Biochemist: A lone tyrosine is the only aromatic residue at this site on an Rrf2 family transcriptional regulator from an unclassified Polaromonas. The binder is an antibody Fv, numbered sequentially along each chain.

The target: MMQIATQGRLAVIAMLDLALRTDQKPIALATIGVRQKISLTYLESLFARLRRRGLVRSTRGPGGGYGLACSAADITVADIVYAVDESEPPCTRAAAQPSSPDSPAGQRIASDWCADLEREMAQFLASVSLHDLVLQQGRRGPAP

The starting design: VH: QITLKESGPTLVKPTQTLTLTCTVSGFDLIIRHVHWIRQPPGKALEWLGVISPFGLKHYNAAFMSRLTITKDNSKNQVVLTMNNMDPVDTATYYCARSKGGKNELQYWGQGTLVTVSS VL: DIQMTQSPSSLSASVGDRVTITCKASQDIGDDLAWYQQKPGKAPKLLIYDASTRATGVPDRFSGSGYGTDFTFTISSLQPEDIATYFCQQADTIPLTFGQGTKLEIK

This is the structural model for those sequences.
């Protein structure tokens, strides 16, 4: 994936909403939807994928909803984005193909370069924790 | 072709630490979760834990005090460490990967039997 | 944790018989259920995912159904090579949990 799709960005927004709460109480998706202007149906789809990856946990019954399944410091933006965007990577390193002598060297180099770029993007997203985003929110001060 | 292969000792004495290595091929560890599962002889499969592409770990609560999963993306290796082994931990240990983004486990290693006895 | 209760624990049938195995989840898992075949000394093989979808290369005689908490696995006409233990697994939530298994034997 060469850019973050809308679903990845919205998933990060929703996860940040959860992380900004300090009381560990579950939050209903409808509440997040009103606050972040995201449809409930779309949030339900995103949160099913986040739950399957152990990023959130659900609580059933009255007062139920979702919370983080682990510390915001342990969850990276990459964890969130890749949990909801399950597309195959557009670039992969070709395994060495000993029986393909007519494969142009330029095509292998471009394939490897593209895979390296995707790895760099993934590494950047993995360098930012959900907790880092919480801290960035807290550093927004009013203009003098 | 996606493959996984477990390697490590097949005999461990009680109280020792087990270290198993899962070597993967046909995919990068930065794109898929890898799970560890075990099966005591004649018993059900027990899920031990998982490591995400980006290093987030989840462990079965029954084992989490003595279980560590790590990986080295450049070596295509996922490592299971289990401390304080006991004869009840005798089992076949598997590493596995899901088919896609869900939790069905389509790709399994051949498994390695670990016997814990004096 | 979601408990998976599988029945029967063992089953004996003749070649050509229809075989049915059931699996019950302790809470609603939608269609996030898988069925596996495991032969002695081998790793499990995924047969069915999403409750009813056959994995690639799995013969048509294997099928699954169900939604929510109650699931059924069926072999429409038992073959000699189907001797194995069969397991269900919920794929909805970590930790992943498995049924106890059904050992299938030919009479």
């Amino acid at each position: 994936m060469m850019q973050i799709a809308t679903q990845g960005r919205l998933a990060v927004i929703a996860m940040l909403d959860l992380a900004l709460r300090t009381d560990q109480k579950p939050i209903a998706l409808a509440t997040i939807g009103v606050r972040q202007k995201i449809s409930l149906t779309y949030l339900e789809s995103l949160f099913a994928r986040l739950r399957r990856r152990g990023l959130v946990r659900s609580t059933r019954g009255p007062g139920g909803g979702y919370g983080l399944a682990c510390s915001a410091a342990d969850i990276t933006v990459a964890d969130i984005v890749y949990a909801v965007d399950e597309s195959e990577p557009p670039c992969t390193r070709a395994a060495a193909q000993p029986s393909s002598p007519d494969s142009p060297a330029g095509q292998r180099i471009a394939s490897d370069w593209c895979a390296d770029l995707e790895r760099e993007m993934a590494q950047f997203l993995a360098s930012v924790s959900l907790h880092d985003l919480v801290l960035q929110q807290g550093r927004r001060g009013p203009a003098p | 072709q996606i493959t996984l292969k477990e390697s490590g000792p097949t005999l461990v004495k009680p109280t020792q630490t087990l270290t198993l290595t899962c070597t993967v091929s046909g995919f990068d560890l930065i794109i898929r979760h890898v799970h560890w599962i075990r099966q005591p002889p004649g018993k059900a499969l027990e899920w031990l834990g998982v490591i995400s592409p980006f290093g987030l770990k989840h462990y079965n609560a029954a084992f989490m005090s003595r279980l560590t999963i790590t990986k080295d993306n450049s070596k295509n290796q996922v490592v299971l460490t289990m401390n304080n082994m006991d004869p009840v931990d005798t089992a076949t240990y598997y590493c596995a990967r899901s088919k896609g983004g869900k939790n069905e486990l389509q790709y399994w290693g051949q498994g390695t039997l670990v016997t814990v006895s004096s | 944790d979601i408990q998976m209760t599988q029945s029967p624990s063992s089953l004996s049938a003749s070649v050509g018989d229809r075989v049915t195995i059931t699996c019950k989840a302790s809470q609603d898992i939608g269609d996030d259920l898988a069925w596996y075949q495991q032969k002695p000394g081998k790793a499990p093989k995924l047969l069915i995912y999403d409750a009813s979808t056959r994995a690639t290369g799995v013969p048509d005689r294997f099928s699954g159904s169900g939604y929510g908490t109650d699931f059924t696995f069926t072999i429409s006409s038992l073959q000699p090579e189907d001797i194995a233990t069969y397991f269900c697994q919920q794929a909805d939530t970590i930790p992943l949990t498995f049924g106890q298994g059904t050992k299938l034997e030919i009479k």

Structural biologist: Every structure and outcome I describe is a model's prediction, untested by experiment. Antibody residues are called heavy or light; the rest belong to the target.

Biochemist: Heavy Leu56 rests against Cys70, Asp74 and Asp79, while light Asp32 and Asp92 form salt bridges with Arg52 and Arg51, respectively. Will the target be bound less tightly after heavy L56N with light D32E and D92A?

Structural biologist: Yes, far less tightly, by prediction. The mutant cannot be placed reliably, so its contacts are unknown. The start remains the incumbent, our best so far.

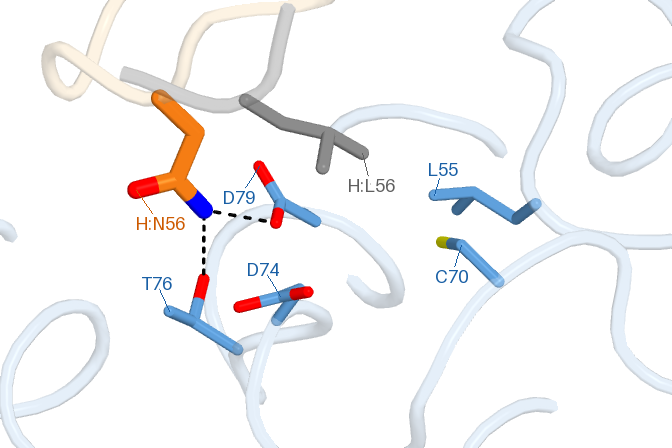
Heavy L56N near target Cys70, Asp74 and Asp79, with the old side chain gray, the new one orange and target residues blue. Each close-up shows one of several predicted models, with close polar atoms joined by dashes; the text counts only contacts that most of the models share.

Biochemist: Does heavy L56N alone, replacing that same leucine, make a stronger binder than the incumbent, or a weaker one?

Structural biologist: A much weaker one, as modelled, again without a dependable pose. Asparagine probably lacks the nonpolar surface this patch needs, so leucine stays.

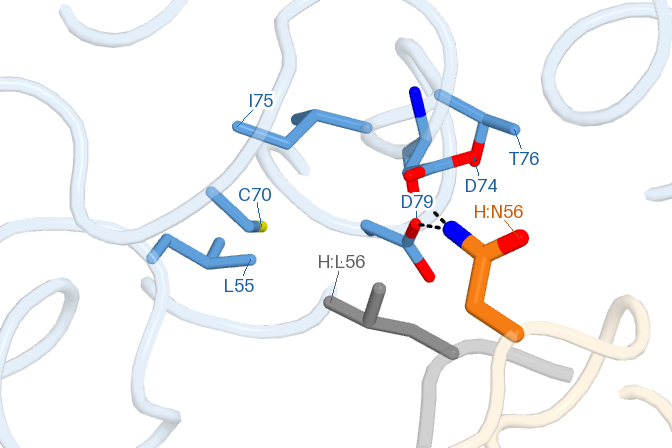
Heavy L56N beside target Cys70, Asp74 and Asp79.

Biochemist: Heavy Ile30 grazes Arg119, heavy Arg32 has no steady partner, and heavy Phe54 lies against Ala78, Asp79, Tyr82 and Ala126. What is your best estimate for heavy I30L, R32Y and F54G together?

Structural biologist: They strengthen binding, by this estimate, and give the new incumbent. Heavy Leu30 contacts Arg119, Ala122 and Gln123; heavy Tyr32 hydrogen-bonds to Glu88 and leans on Pro89; the heavy Gly54 backbone bonds to Asp79. Heavy Ile31 and Pro53 now reach Tyr82. Removing the phenyl ring may let the loops settle closer, but no single mutation can be credited.

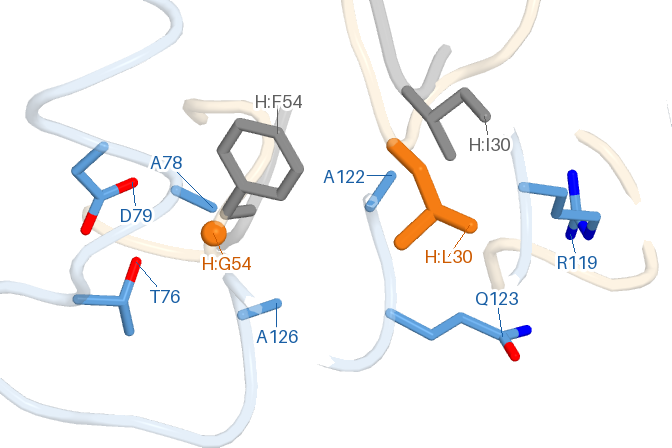
Heavy F54G and I30L with target Asp79, Arg119, Ala122 and Gln123.

Biochemist: Take that heavy Leu30, heavy Leu56 on Cys70 and Asp74, and light Asp32, paired with Arg52. Do heavy L30V and L56Y with light D32P reduce binding?

Structural biologist: No, predicted binding roughly holds, and the incumbent stays. Valine and tyrosine keep their predecessors' partners, suggesting both supply enough nonpolar surface. Proline touches Arg52 without a salt bridge, while a new bridge from heavy Lys102 to Glu86 may compensate.

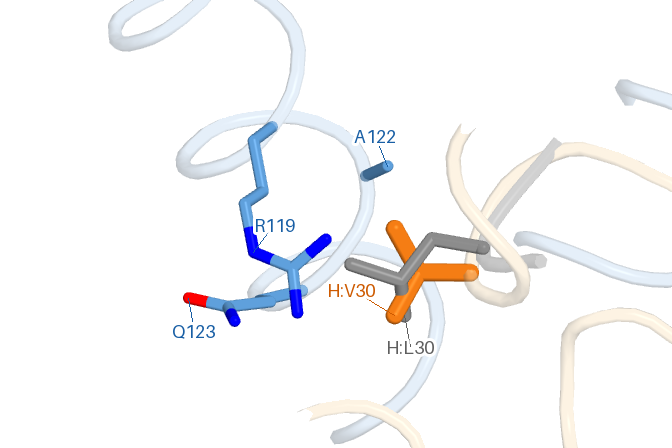
Heavy L30V beside target Arg119, Ala122 and Gln123.

Biochemist: Heavy Tyr32 meets Glu88 and Pro89, the heavy Gly101 backbone bonds to Arg52, Ala83 and Glu86, and light Asp32 pairs with Arg52. Will binding be looser after heavy Y32L and G101W with light D32E?

Structural biologist: Yes, it is expected to be far looser. Tryptophan touches Arg49, Arg52, Val84 and Glu86 but keeps only the Ala83 bond. Leucine finds no lasting contact, while glutamate retains the salt bridge. The lost hydrogen bonds may outweigh the added packing.

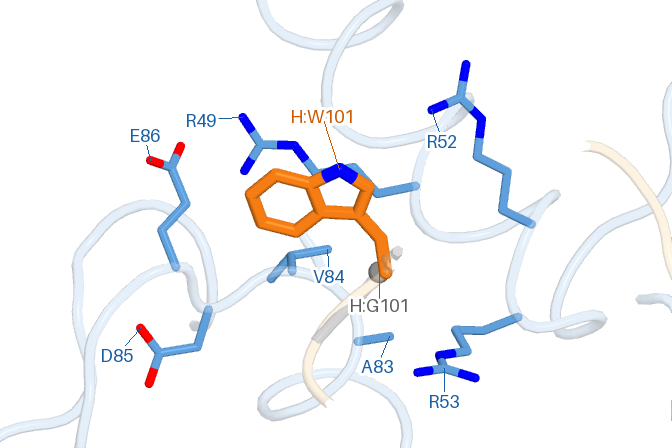
Heavy G101W among target Arg49, Arg52, Ala83, Val84 and Glu86.

Biochemist: Heavy Tyr32, Ser52 and Ser98 hydrogen-bond to Glu88, Asp79 and Arg53, respectively. Which better describes the heavy Y32E, S52K and S98F mutant, stronger or weaker?

Structural biologist: Far weaker, by prediction, with no trustworthy placement. Glutamate may repel Glu88, and the serine positions may lack room for large replacements.

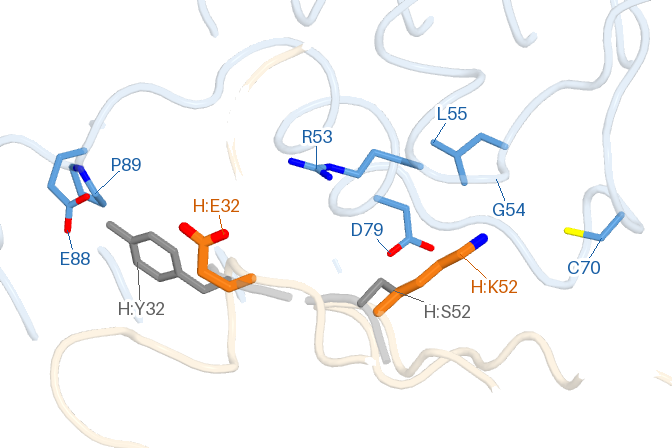
Heavy S52K and Y32E with target Asp79, Glu88 and Pro89.

Biochemist: Heavy Gly54 bonds to Asp79, and light Asp92 and Thr93 both hold Arg51. Would you estimate that heavy G54K with light D92E and T93W strengthens, weakens or preserves binding?

Structural biologist: Weakens it greatly, by this estimate. The pose is too uncertain to read, though all three side chains grow, so crowding is plausible.

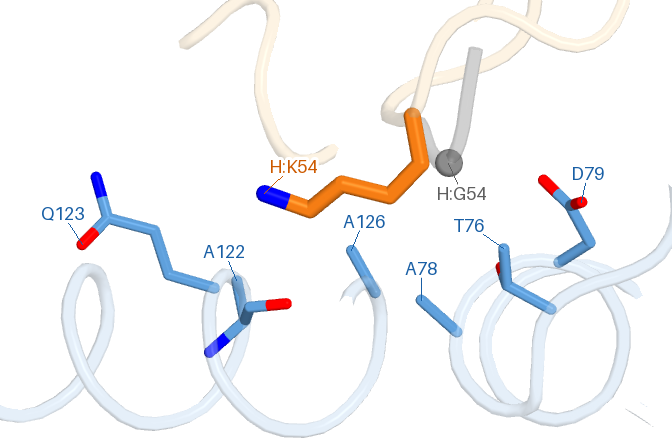
Heavy G54K near target Thr76, Ala78 and Asp79.

Biochemist: Heavy Ser52 and Ser98 bond to Asp79 and Arg53, while heavy Lys99 engages Glu86 and Glu88. Do heavy S52F, S98K and K99R reduce binding?

Structural biologist: Yes, computed binding falls sharply, and no reliable complex emerges. I suspect bulk beside Asp79 and positive charge beside Arg53, but cannot separate them.

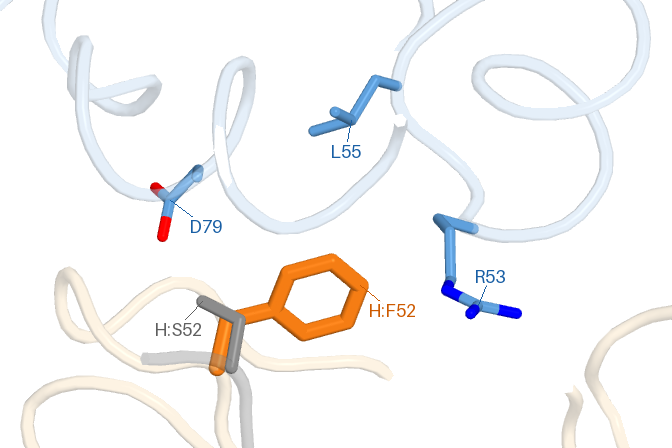
Heavy S52F with target Arg53, Leu55 and Asp79.

Biochemist: Heavy Gly54 meets Asp79 through its backbone. Will the target be held less tightly after heavy G54I alone?

Structural biologist: Yes, less tightly, in the model. The antibody shifts, placing isoleucine against Tyr82 and Pro89. Heavy Leu30 loses Arg119 and Gln123, and heavy Ile31 loses Tyr82. Glycine seems to permit a close approach that a branched side chain obstructs.

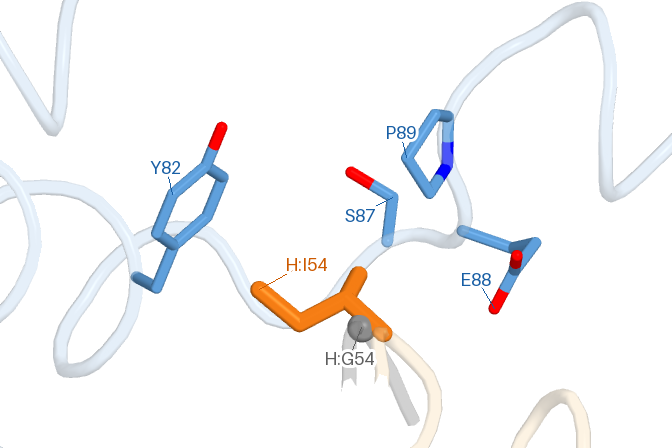
Heavy G54I near target Tyr82 and Pro89, with the old binder laid onto the new pose.

Biochemist: Heavy His33 lies against Arg53 and hydrogen-bonds to it. Is the heavy H33R mutant a stronger binder or a weaker one?

Structural biologist: A weaker one, by prediction. Arginine still touches Arg53, but the hydrogen bond goes, as does that from heavy Ser98. Repulsion between like charges is the likely cost.

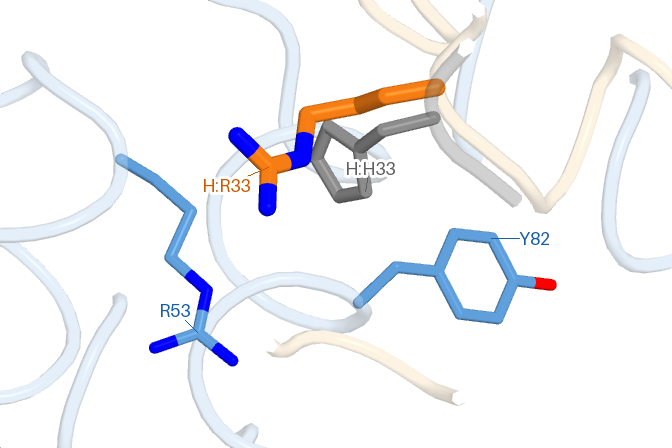
Heavy H33R beside target Arg53 and Tyr82.

Biochemist: Heavy His58 bonds to the Arg53 backbone and covers target Gly54, heavy Asn103 bonds to Arg52 and Arg53, and light Ile94 skims all three. How do you rate heavy H58W and N103E with light I94E?

Structural biologist: They weaken binding greatly, by this estimate. Tryptophan spreads over target Arg53, Gly54 and Leu55, and heavy Glu103 gains a salt bridge with Arg53 but drops the Arg52 backbone bond. Light Glu94 only brushes Arg52. These contacts don't readily explain so large a loss.

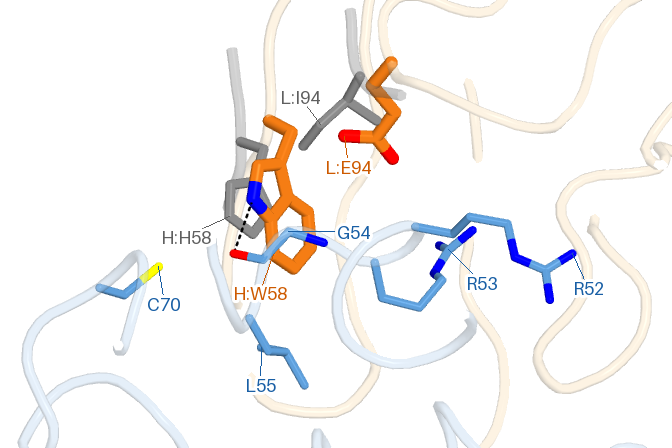
Heavy H58W and light I94E with target Arg52, Arg53, Gly54 and Leu55.

Biochemist: Heavy Ser98 hydrogen-bonds to Arg53. Does heavy S98R reduce binding?

Structural biologist: Yes, it reduces predicted binding. The new arginine presses against Arg53, and heavy Gly101 loses its bonds to Arg52 and Ala83. Trading a hydrogen bond for a like charge again appears costly.

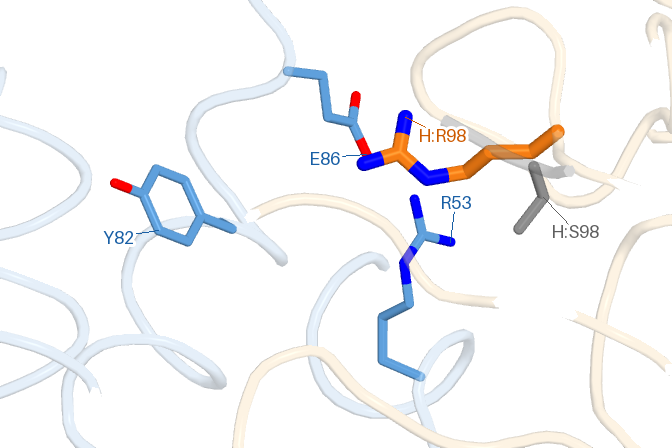
Heavy S98R near target Arg53, Tyr82 and Glu86.

Biochemist: Heavy Gly100 makes only glancing contact with Arg53, Tyr82, Ala83, Asp85 and Glu86. Will the target be bound less tightly after heavy G100K?

Structural biologist: No, more tightly, as modelled, and this mutant becomes the incumbent. Lysine lies along Tyr82, forms a salt bridge with Asp85 and bonds to the Ser87 backbone. Its hydrocarbon stem probably fills unused space while carrying the charge to an acidic loop.

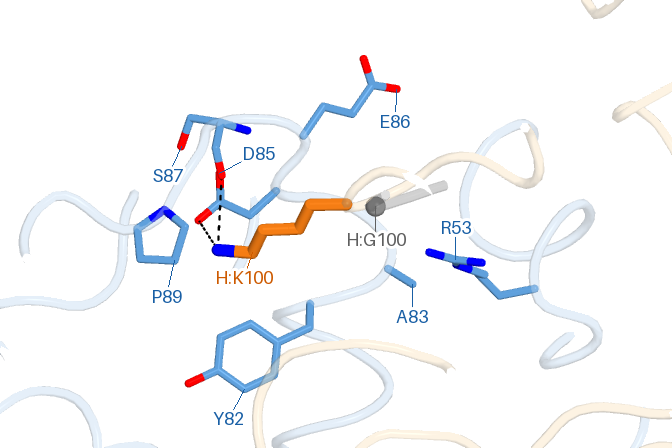
Heavy G100K among target Tyr82, Asp85, Glu86 and Ser87.

Biochemist: Heavy Asp28 now pairs with Arg119, heavy Gly54 bonds to Asp79, and heavy Gly101 brushes Arg53 and the Asp85 region. Do heavy D28P, G54S and G101I make a stronger binder or a weaker one?

Structural biologist: A far weaker one is predicted, without a credible pose. Proline cannot keep the salt bridge, and replacing two glycines may strain or crowd the loops.

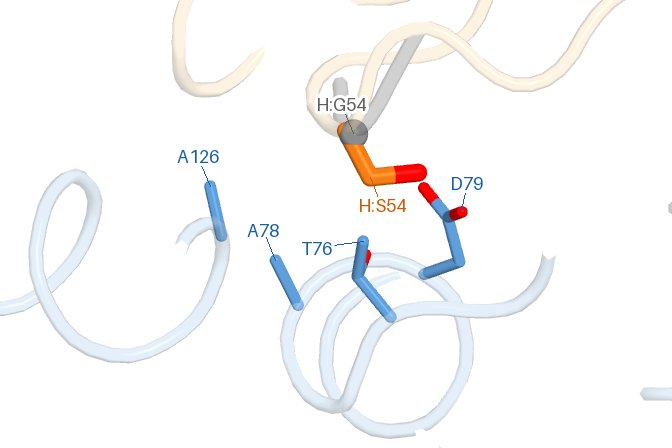
Heavy G54S near target Ala78 and Asp79, with the mutant laid onto the earlier design's pose.

Biochemist: Heavy Asp28 has that Arg119 bridge, light Ile94 skims target Arg52 through Gly54, and light Pro95 has no steady partner. What is your estimate for heavy D28E with light I94L and P95Y?

Structural biologist: They strengthen binding, by this estimate, and all three carry forward. Glutamate keeps the bridge, while light Leu94 settles against Arg53 and bonds backbone to backbone with Arg52. Light Tyr95 makes no lasting contact and may reshape the loop, though each mutation's share is unknown.

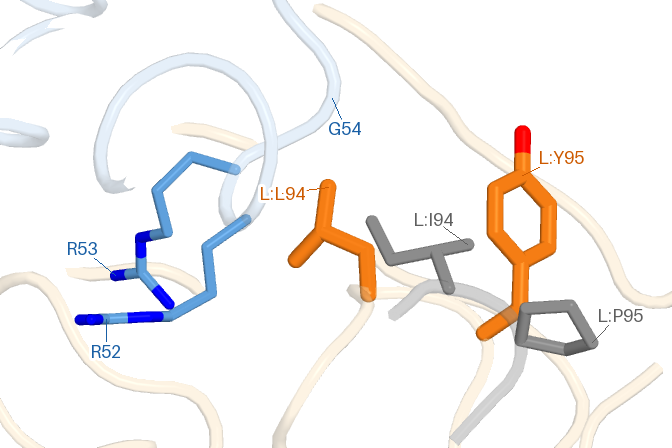
Light I94L and P95Y with target Arg52, Arg53 and Gly54.

Biochemist: Heavy Glu28 holds Arg119, and heavy Lys100 engages Tyr82 and Asp85 through Ser87. Heavy Lys102, near Arg52, pairs with Glu86 and bonds to Arg53. Do heavy E28D, K100Q and K102G reduce binding?

Structural biologist: Yes, modelled binding drops, so the incumbent stands. Aspartate keeps the Arg119 bridge, glutamine bonds to the Asp85 and Ser87 backbones, and glycine retains the Arg53 bond. Both salt bridges to the acidic loop vanish, which probably explains the decline.

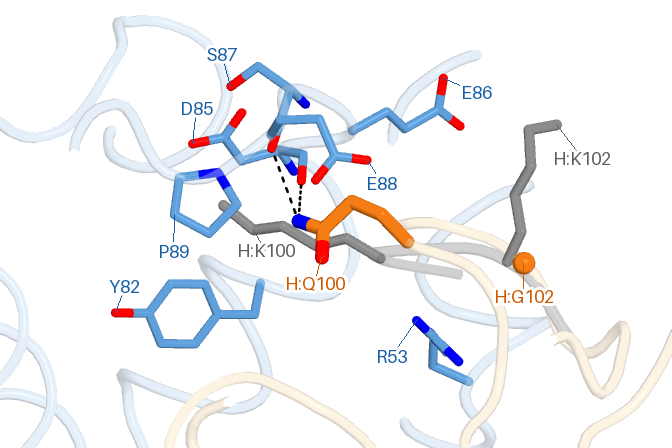
Heavy K100Q and K102G with target Arg53, Asp85, Glu86 and Ser87.

Biochemist: Which design is best overall?

Structural biologist: The one carrying heavy D28E, I30L, R32Y, F54G and G100K with light I94L and P95Y. It is predicted to bind far better than the start, with a confidently modelled interface.

Its sequence: VH: QITLKESGPTLVKPTQTLTLTCTVSGFELLIYHVHWIRQPPGKALEWLGVISPGGLKHYNAAFMSRLTITKDNSKNQVVLTMNNMDPVDTATYYCARSKKGKNELQYWGQGTLVTVSS VL: DIQMTQSPSSLSASVGDRVTITCKASQDIGDDLAWYQQKPGKAPKLLIYDASTRATGVPDRFSGSGYGTDFTFTISSLQPEDIATYFCQQADTLYLTFGQGTKLEIK

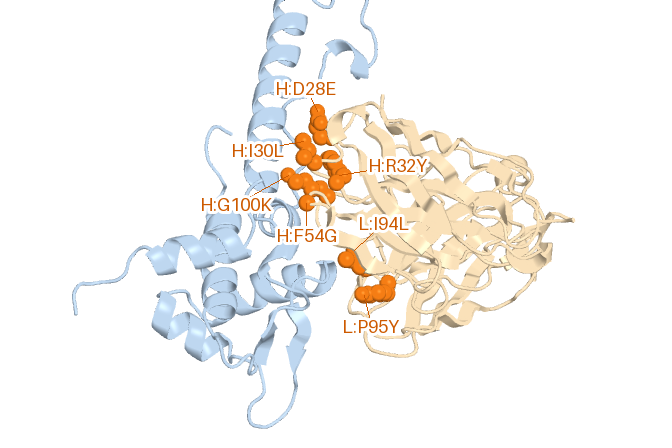
The whole final complex, with the target pale blue, the binder pale orange and side chains that differ from the start as orange spheres.

Biochemist: So what does this target want from a binder?

Structural biologist: The predictions favor charge matched locally: lysines at heavy 100 and 102 for Asp85 and Glu86, and acids at heavy 28, light 32 and light 92 for Arg119, Arg52 and Arg51. Arg53 suits neutral partners, such as heavy His33, heavy Asn103 and light Leu94.

They also favor nonpolar packing at heavy 30, 31, 53 and 56, tyrosine at heavy 32 for Glu88 and Pro89, and small heavy Ser52 and Gly54 beside Asp79. Single mutations give the clearest guidance, all on the heavy chain: keep lysine at 100, and avoid asparagine at 56, isoleucine at 54, and arginine at 33 or 98.